Side-chain choices in a helical minibinder for an integron-associated protein

A tryptophan on one of the target's helices offers a broad aromatic surface to a binder, with a leucine and a lysine about a turn further along. The target is an integron-associated effector binding protein domain-containing protein from Bacillaceae, and the sequence here may represent a single domain of it.

Target sequence: MVIQGNKVRTNNNNSDVFANQWGEFLKQHTVEEDIFAVYTNYDSDYTGNFDFIIGTENSTGKSSVTIPKGKYFVWKVEKNDPHSVGMAWKEIWHSDVPRTYQTDFEWYKTDGTISIYLSVSSQD

The starting design is a minibinder of 75 residues in three helices: SEYEAAQEALFQKIMASIRALIRLRRYIRENPGEAEALKKKLFDMIDELTPLVKEYSRRFNNPEAASLLMIQVEQ

Predicted structure:
């Protein structure tokens, strides 16, 4: 699945970049559709640098990323709570999920459901 | 606690701005002939909201708080 948007290199200690990217996405998009926030090209793990992009399958932008086919652990997030996505990530970082740090994404469906997809090995 | 009270106060300020953005985006959707005329107002409101979200993220260690922004505005 290909996501179109404006890709930026960042890390989890640079929270201003996330707010800026979401604000710019809001300015560009007025159509109801599923939204993806994608984390890819990790240097290492969640403590390092990665690429970040917000977009949709139908959006425009200077960049695109492919969400690869593969095995994902799905972490469901409670909607309508500004703490929920951030709290989920904190729990994930301290969890035993066997993350591969290939490509991870937040999926915001038009029905209001939110899930975080974490790339994992296809091995048991 | 003072921490929890400060977090709630900033959250409510953010939510007020989000509700105003939802109303404006809905109005533009229902009145597409006015979209260009209201574009600056929409962008200004987003630019006023962005620093509040940054403050929230930094003070309360919640870097994905902007994600809740998007969910509310897409209504």
């Amino acid at each position: 699945m290909v996501i179109q948007g404006n890709k930026v290199r960042t890390n989890n200690n640079n929270s201003d970049v996330f707010a800026n990217q979401w604000g710019e996405f809001l300015k560009q998009h007025t159509v109801e559709e599923d939204i993806f926030a994608v984390y890819t090209n990790y240097d290492s793990d969640y403590t390092g640098n990665f690429d970040f992009i917000i977009g949709t399958e139908n959006s425009t932008g200077k960049s695109s990323v492919t969400i690869p086919k593969g095995k994902y652990f799905v972490w469901k997030v409670e909607k309508n709570d500004p703490h929920s996505v951030g709290m989920a990530w904190k729990e994930i970082w301290h969890s035993d999920v066997p993350r591969t740090y290939q490509t991870d994404f937040e999926w915001y469906k038009t029905d209001g459901t939110i899930s975080i997809y974490l790339s994992v090995s296809s091995q048991d | 606690s003072e921490y929890e009270a400060a977090q709630e106060a900033l959250f409510q300020k953010i939510m007020a701005s989000i509700r105003a953005l939802i109303r404006l985006r809905r109005y533009i959707r229902e009145n597409p002939g006015e979209a260009e005329a209201l574009k600056k107002k929409l962008f200004d409101m987003i630019d006023e909201l962005t620093p509040l979200v940054k403050e929230y993220s930094r003070r309360f260690n919640n870097p994905e708080a902007a994600s809740l922004l998007m969910i509310q505005v897409e209504q």

Every structure and every judgment of binding described here comes from prediction, and none from experiment. In the starting model, the binder's third helix lies against that tryptophan and leucine, W22 and L26, while its second helix runs between salt bridges to target K27 and D16. Each variant adds one mutation to the incumbent, the best design so far, and is compared with it.

The mutation T50→Y, in the binder's second helix, is predicted to diminish binding greatly. Threonine sits just within reach of target A19, N20 and G23, whereas the tyrosine variant cannot be placed on the target with confidence. Alanine and glycine let a neighboring helix approach closely, which probably leaves too little room for an aromatic ring. T50 stays.

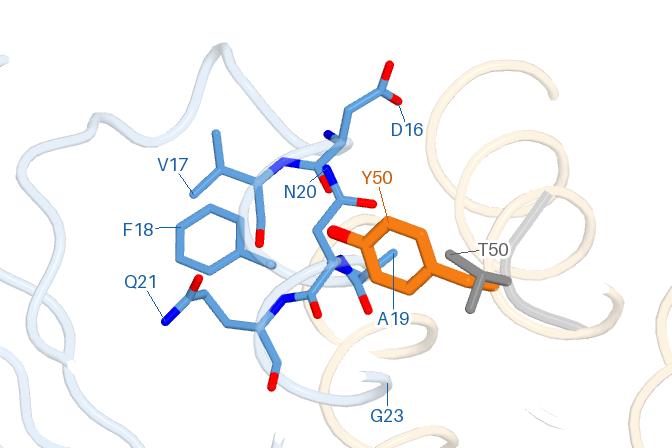
T50→Y laid onto the earlier design's pose, with the old side chain gray, the new one orange and target residues, including A19, N20 and G23, blue. Here and below, any dashes link polar atoms that lie close in one sampled model; the description keeps to bonds found in a majority of the models.

In the third helix, V73→T scores below the incumbent. Valine rests against target L26, and with threonine the model finds no reliable binding arrangement. The two side chains have nearly the same shape, so the likely cost lies in putting a hydroxyl, which needs water or another polar partner, beside a leucine. Valine is retained.

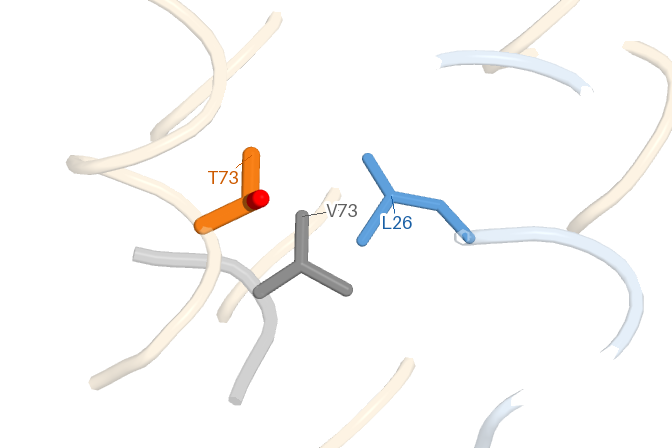
V73→T beside target L26.

E64→H, near the start of the third helix, brings a large predicted gain. Glutamate contacts only target G86. Histidine forms hydrogen bonds with target N12 and Y39 and nestles among the rings of F18, Y39, W89 and W93. Such an aromatic pocket plausibly suits a flat side chain that can be neutral and still hydrogen-bond, whereas a carboxylate would be costly to bury there. This variant becomes the incumbent.

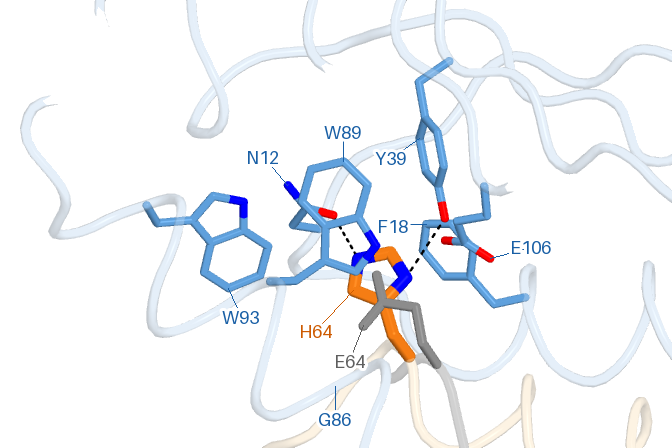
E64→H with target N12, F18, Y39, G86, W89 and W93.

Y56→Q, in the second helix, leaves predicted binding about the same. Tyrosine both leans on target H83 and hydrogen-bonds to it, and glutamine keeps only the hydrogen bond. Meanwhile binder F60 gains contacts with target H83 and K90, and binder N62 also meets K90, which may make up for the missing ring. The incumbent keeps Y56.

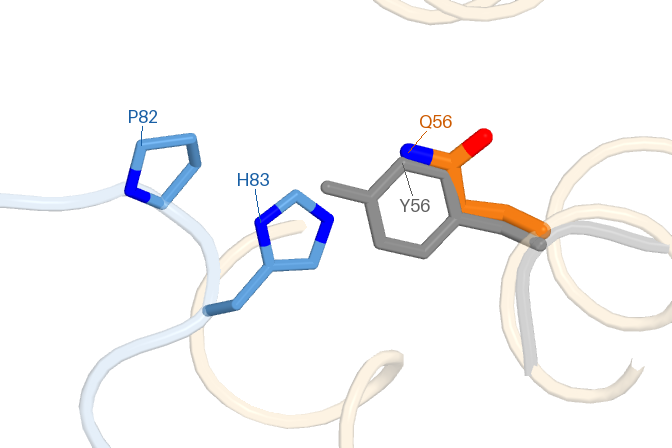
Y56→Q near target P82 and H83.

The calculation strongly disfavors D47→L, also in the second helix. Aspartate forms a salt bridge with target K27, although it lies near the like charge of target E24. With leucine the binder's placement becomes uncertain, so no new contacts can be read. The salt bridge appears to be worth more than any relief from repulsion, and D47 stays.

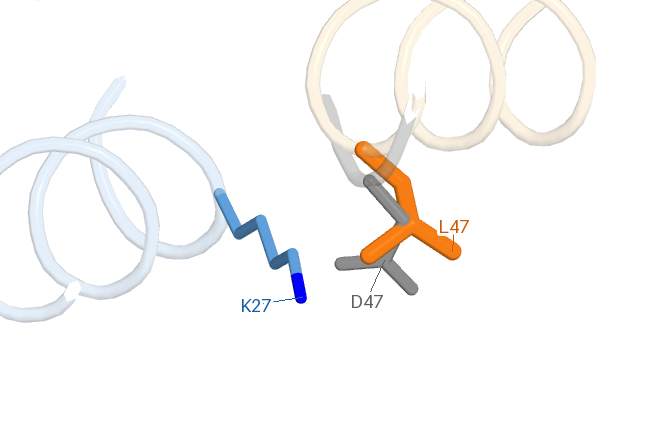
D47→L beside target K27.

One position earlier, I46→W has a negative predicted effect. Tryptophan covers the same target residues as isoleucine, G23, L26 and K27. However, binder R25 loses its hydrogen bonds to the target backbone at L26 and H29, and binder T50 comes away from target A19. The larger ring may disturb the fit of its neighbors, outweighing contacts gained by binder N62 and I71. Isoleucine is kept.

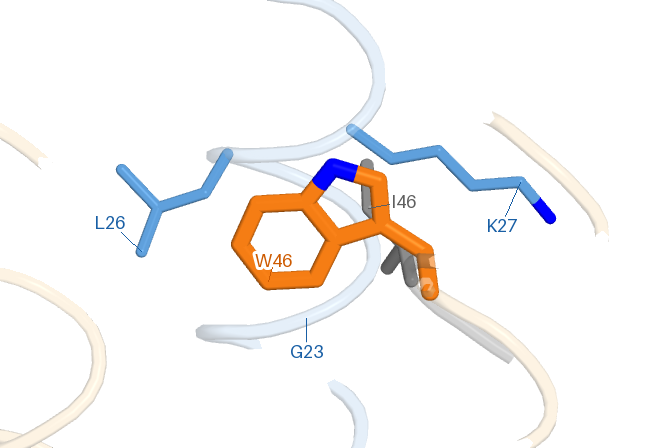
I46→W with target G23, L26 and K27.

Near the binder's C terminus, E74→H scores about level with the incumbent. Glutamate, which lies against target I35 in the starting model, only grazes target E32 in the incumbent. Histidine hydrogen-bonds to the target backbone at H29 and V31 and rests against H29 and I35. The new bonds may do little more than replace bonds to water, and the mutation is not adopted.

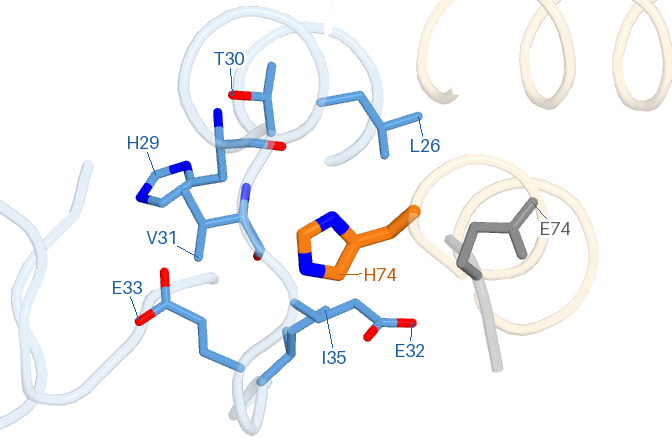
E74→H, with the old binder laid onto the new pose, near target H29, V31, E32 and I35.

V73→A makes no appreciable difference to predicted binding. Alanine gives up valine's contact with target L26 and finds no lasting replacement, while binder I71 picks up target P82. Read alongside the threonine variant, this suggests that valine's contact is dispensable and that a polar group here is more troublesome than a small gap. The incumbent still carries V73.

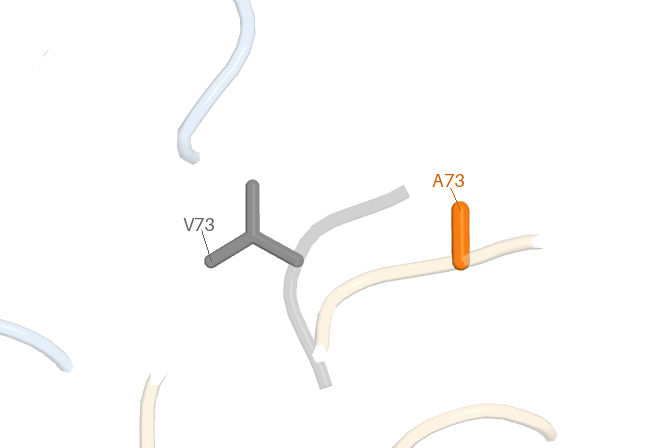
V73→A, with the old binder laid onto the new pose and no target residue near enough to be drawn.

E74→L is predicted to boost binding. In place of glutamate's glancing approach to target E32, leucine settles against target L26 and H29. Other contacts shift too: binder S67 gains a hydrogen bond to target Y108, for example, and binder R25 loses its bond to the L26 backbone. Since histidine also removes the negative charge without a predicted benefit, nonpolar contact with L26 is the likelier explanation. L74 joins H64 in the incumbent.

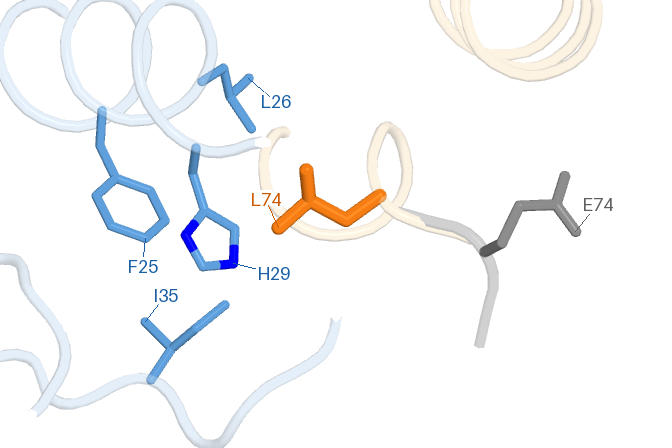
E74→L, with the old binder laid onto the new pose, near target F25, L26, H29 and I35.

In the first helix, R25→K gives a predicted loss. Arginine now only brushes target H29 and T30, while lysine hydrogen-bonds to the target backbone at L26 and H29. Binder S67 trades its bond to target Y108 for contact with V85. The local contacts look improved and so do not explain the result. R25 remains.

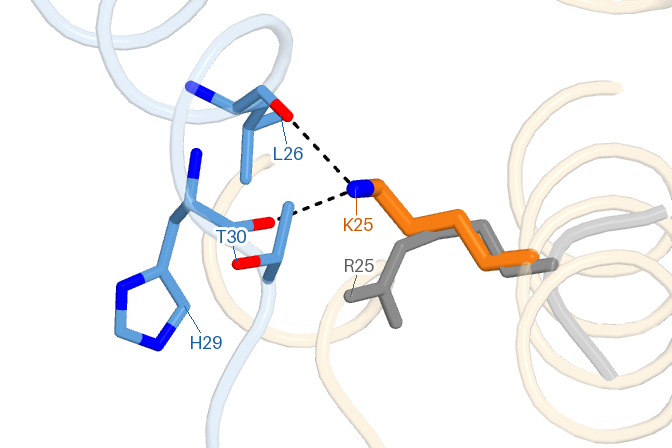
R25→K with target L26, H29 and T30.

D47→M scores far below the incumbent. Methionine makes only marginal contact with target K27, and its uncharged side chain cannot replace aspartate's salt bridge. A branched and a flexible nonpolar residue have now each produced a large predicted loss here, which points to charge pairing as the important property. Aspartate is again retained.

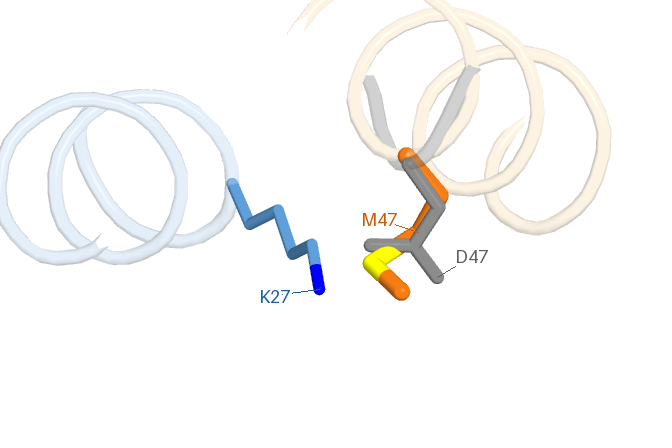
D47→M beside target K27.

The predicted effect of S57→N, late in the second helix, is neutral. Serine skims target S15, and asparagine skims S15 and A19. Around them, binder V53 and K54 gain contact with target A19 as binder A66 loses it, among other shifts. Neither side chain seems to engage the target enough to matter, and S57 stays.

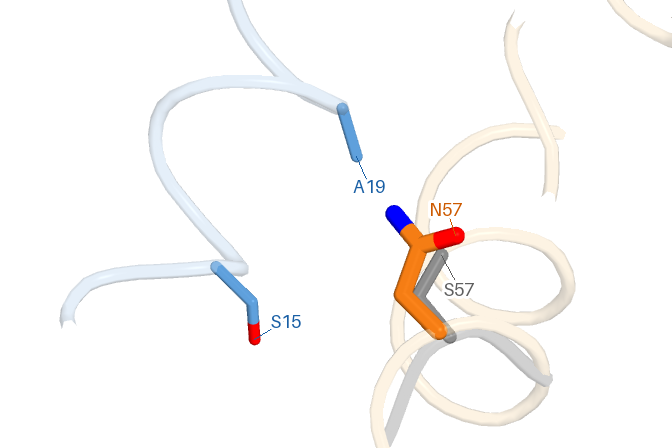
S57→N near target S15 and A19.

I71→W, in the third helix, is neither favored nor disfavored by the calculation. Isoleucine lies against target W22, I35 and Y108. Tryptophan keeps W22 and Y108 but exchanges I35 for G112 and I114. There appears to be room for a large ring here, though it may simply trade one nonpolar contact for another. The incumbent retains I71.

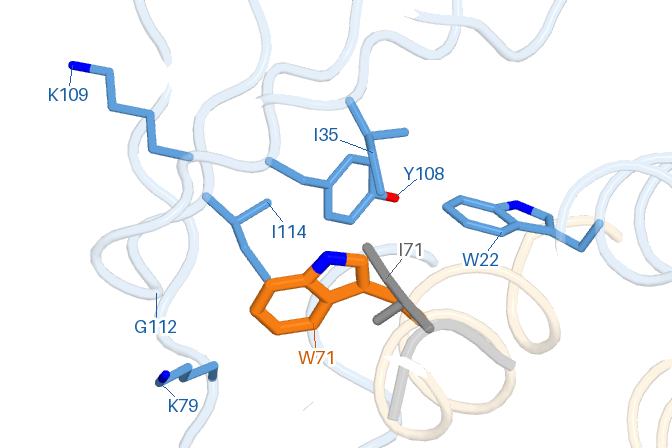
I71→W among target W22, I35, Y108, G112 and I114.

A turn earlier in that helix, S67→F is predicted to diminish binding. Serine touches target W22 and hydrogen-bonds to Y108. Phenylalanine presses against W22, V85 and Y108 without that bond, and binder H64 loses contact with target F18. The Y108 bond also disappears in variants that score level, so crowding that unsettles H64 is the more plausible cause. Serine is kept.

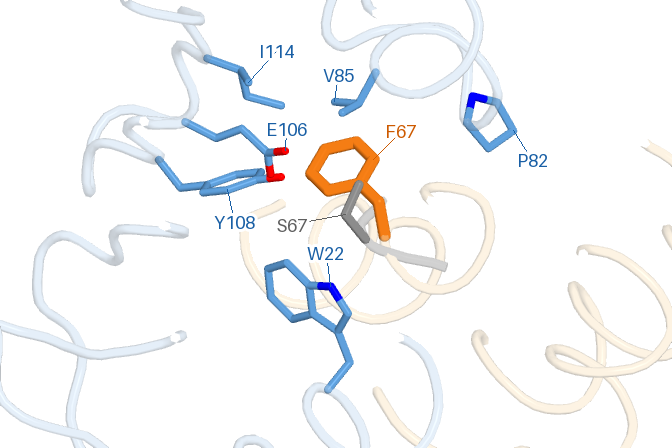
S67→F among target W22, V85 and Y108.

With A65→N, early in the third helix, predicted binding is essentially unchanged. Alanine lies at the fringe of target P82, and asparagine extends this faint contact to H83 and G86 without forming a hydrogen bond. The position seems peripheral, and A65 stays.

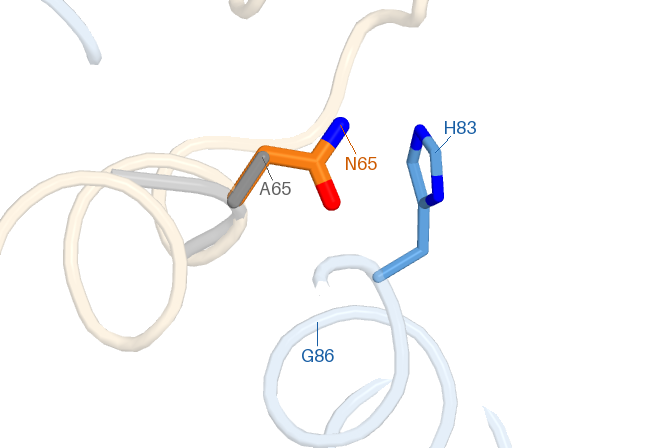
A65→N near target H83 and G86.

T50→W produces a large predicted loss. Threonine rests on target A19 in the incumbent. Tryptophan hydrogen-bonds to the A19 backbone and spreads over A19, W22 and G23, while binder F60 and S67 lose their respective contacts with target H83 and Y108. As with tyrosine, a bulky ring probably hinders the close approach of the helices, whatever contacts it makes for itself. T50 is retained.

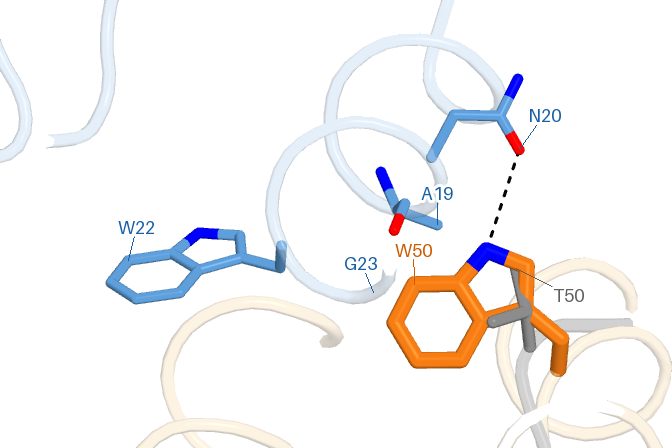
T50→W with target A19, N20, W22 and G23.

L68→G, in the middle of the third helix, scores above the incumbent. Leucine contacts target P82, S84, V85 and I114, whereas glycine scarcely reaches P82 and V85. Elsewhere, binder F11 meets target H83, binder A66 meets target F18, and the hydrogen bond from binder S67 moves from target Y108 to W22. Glycine usually destabilizes a helix, and the lost contacts do not explain a predicted gain, but removing bulk may let the neighbors seat better. G68 is carried forward.

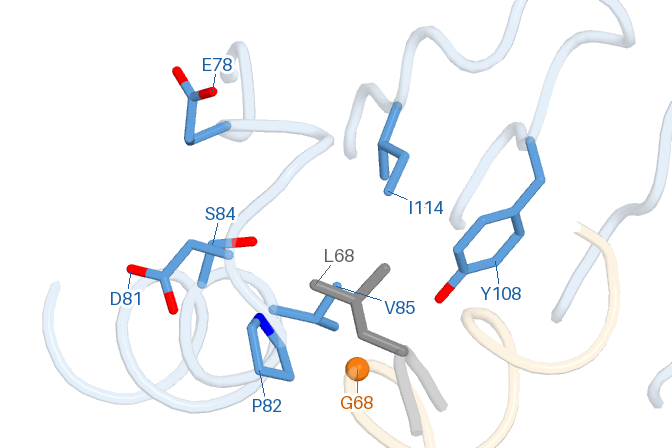
L68→G near target P82, S84, V85 and I114.

The best design overall combines E64→H, E74→L and L68→G. It scores far above the starting design, and its interface is predicted with confidence.

Final sequence: SEYEAAQEALFQKIMASIRALIRLRRYIRENPGEAEALKKKLFDMIDELTPLVKEYSRRFNNPHAASGLMIQVLQ

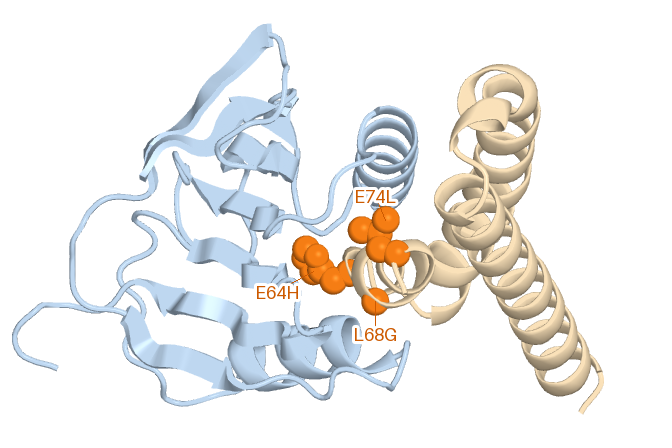
The whole final complex, with the target pale blue, the binder pale orange and the side chains that differ from the start shown as orange spheres.

Against this target, the predictions favor a histidine at binder position 64, hydrogen-bonded to target N12 and Y39 in the pocket lined by F18, W89 and W93. They also favor an aspartate at binder position 47 to pair with target K27. Between these polar interactions, binder I46, M70, I71 and L74 cover the nonpolar surface around target W22 and L26, with leucine preferred to glutamate at 74. Binder K54 and R58 keep polar contacts with target N20 and D16, though no variant tests them.

Compact side chains are favored where the binder seems to approach the target closely: threonine at 50, serine at 67 and glycine at 68. The substitutions tried at binder positions 56, 57, 65 and 71 make little predicted difference, as does alanine at 73. The predictions argue against bulky aromatic rings at 46, 67 and especially 50, a nonpolar replacement for the charge at 47, threonine at 73, and lysine in place of arginine at 25.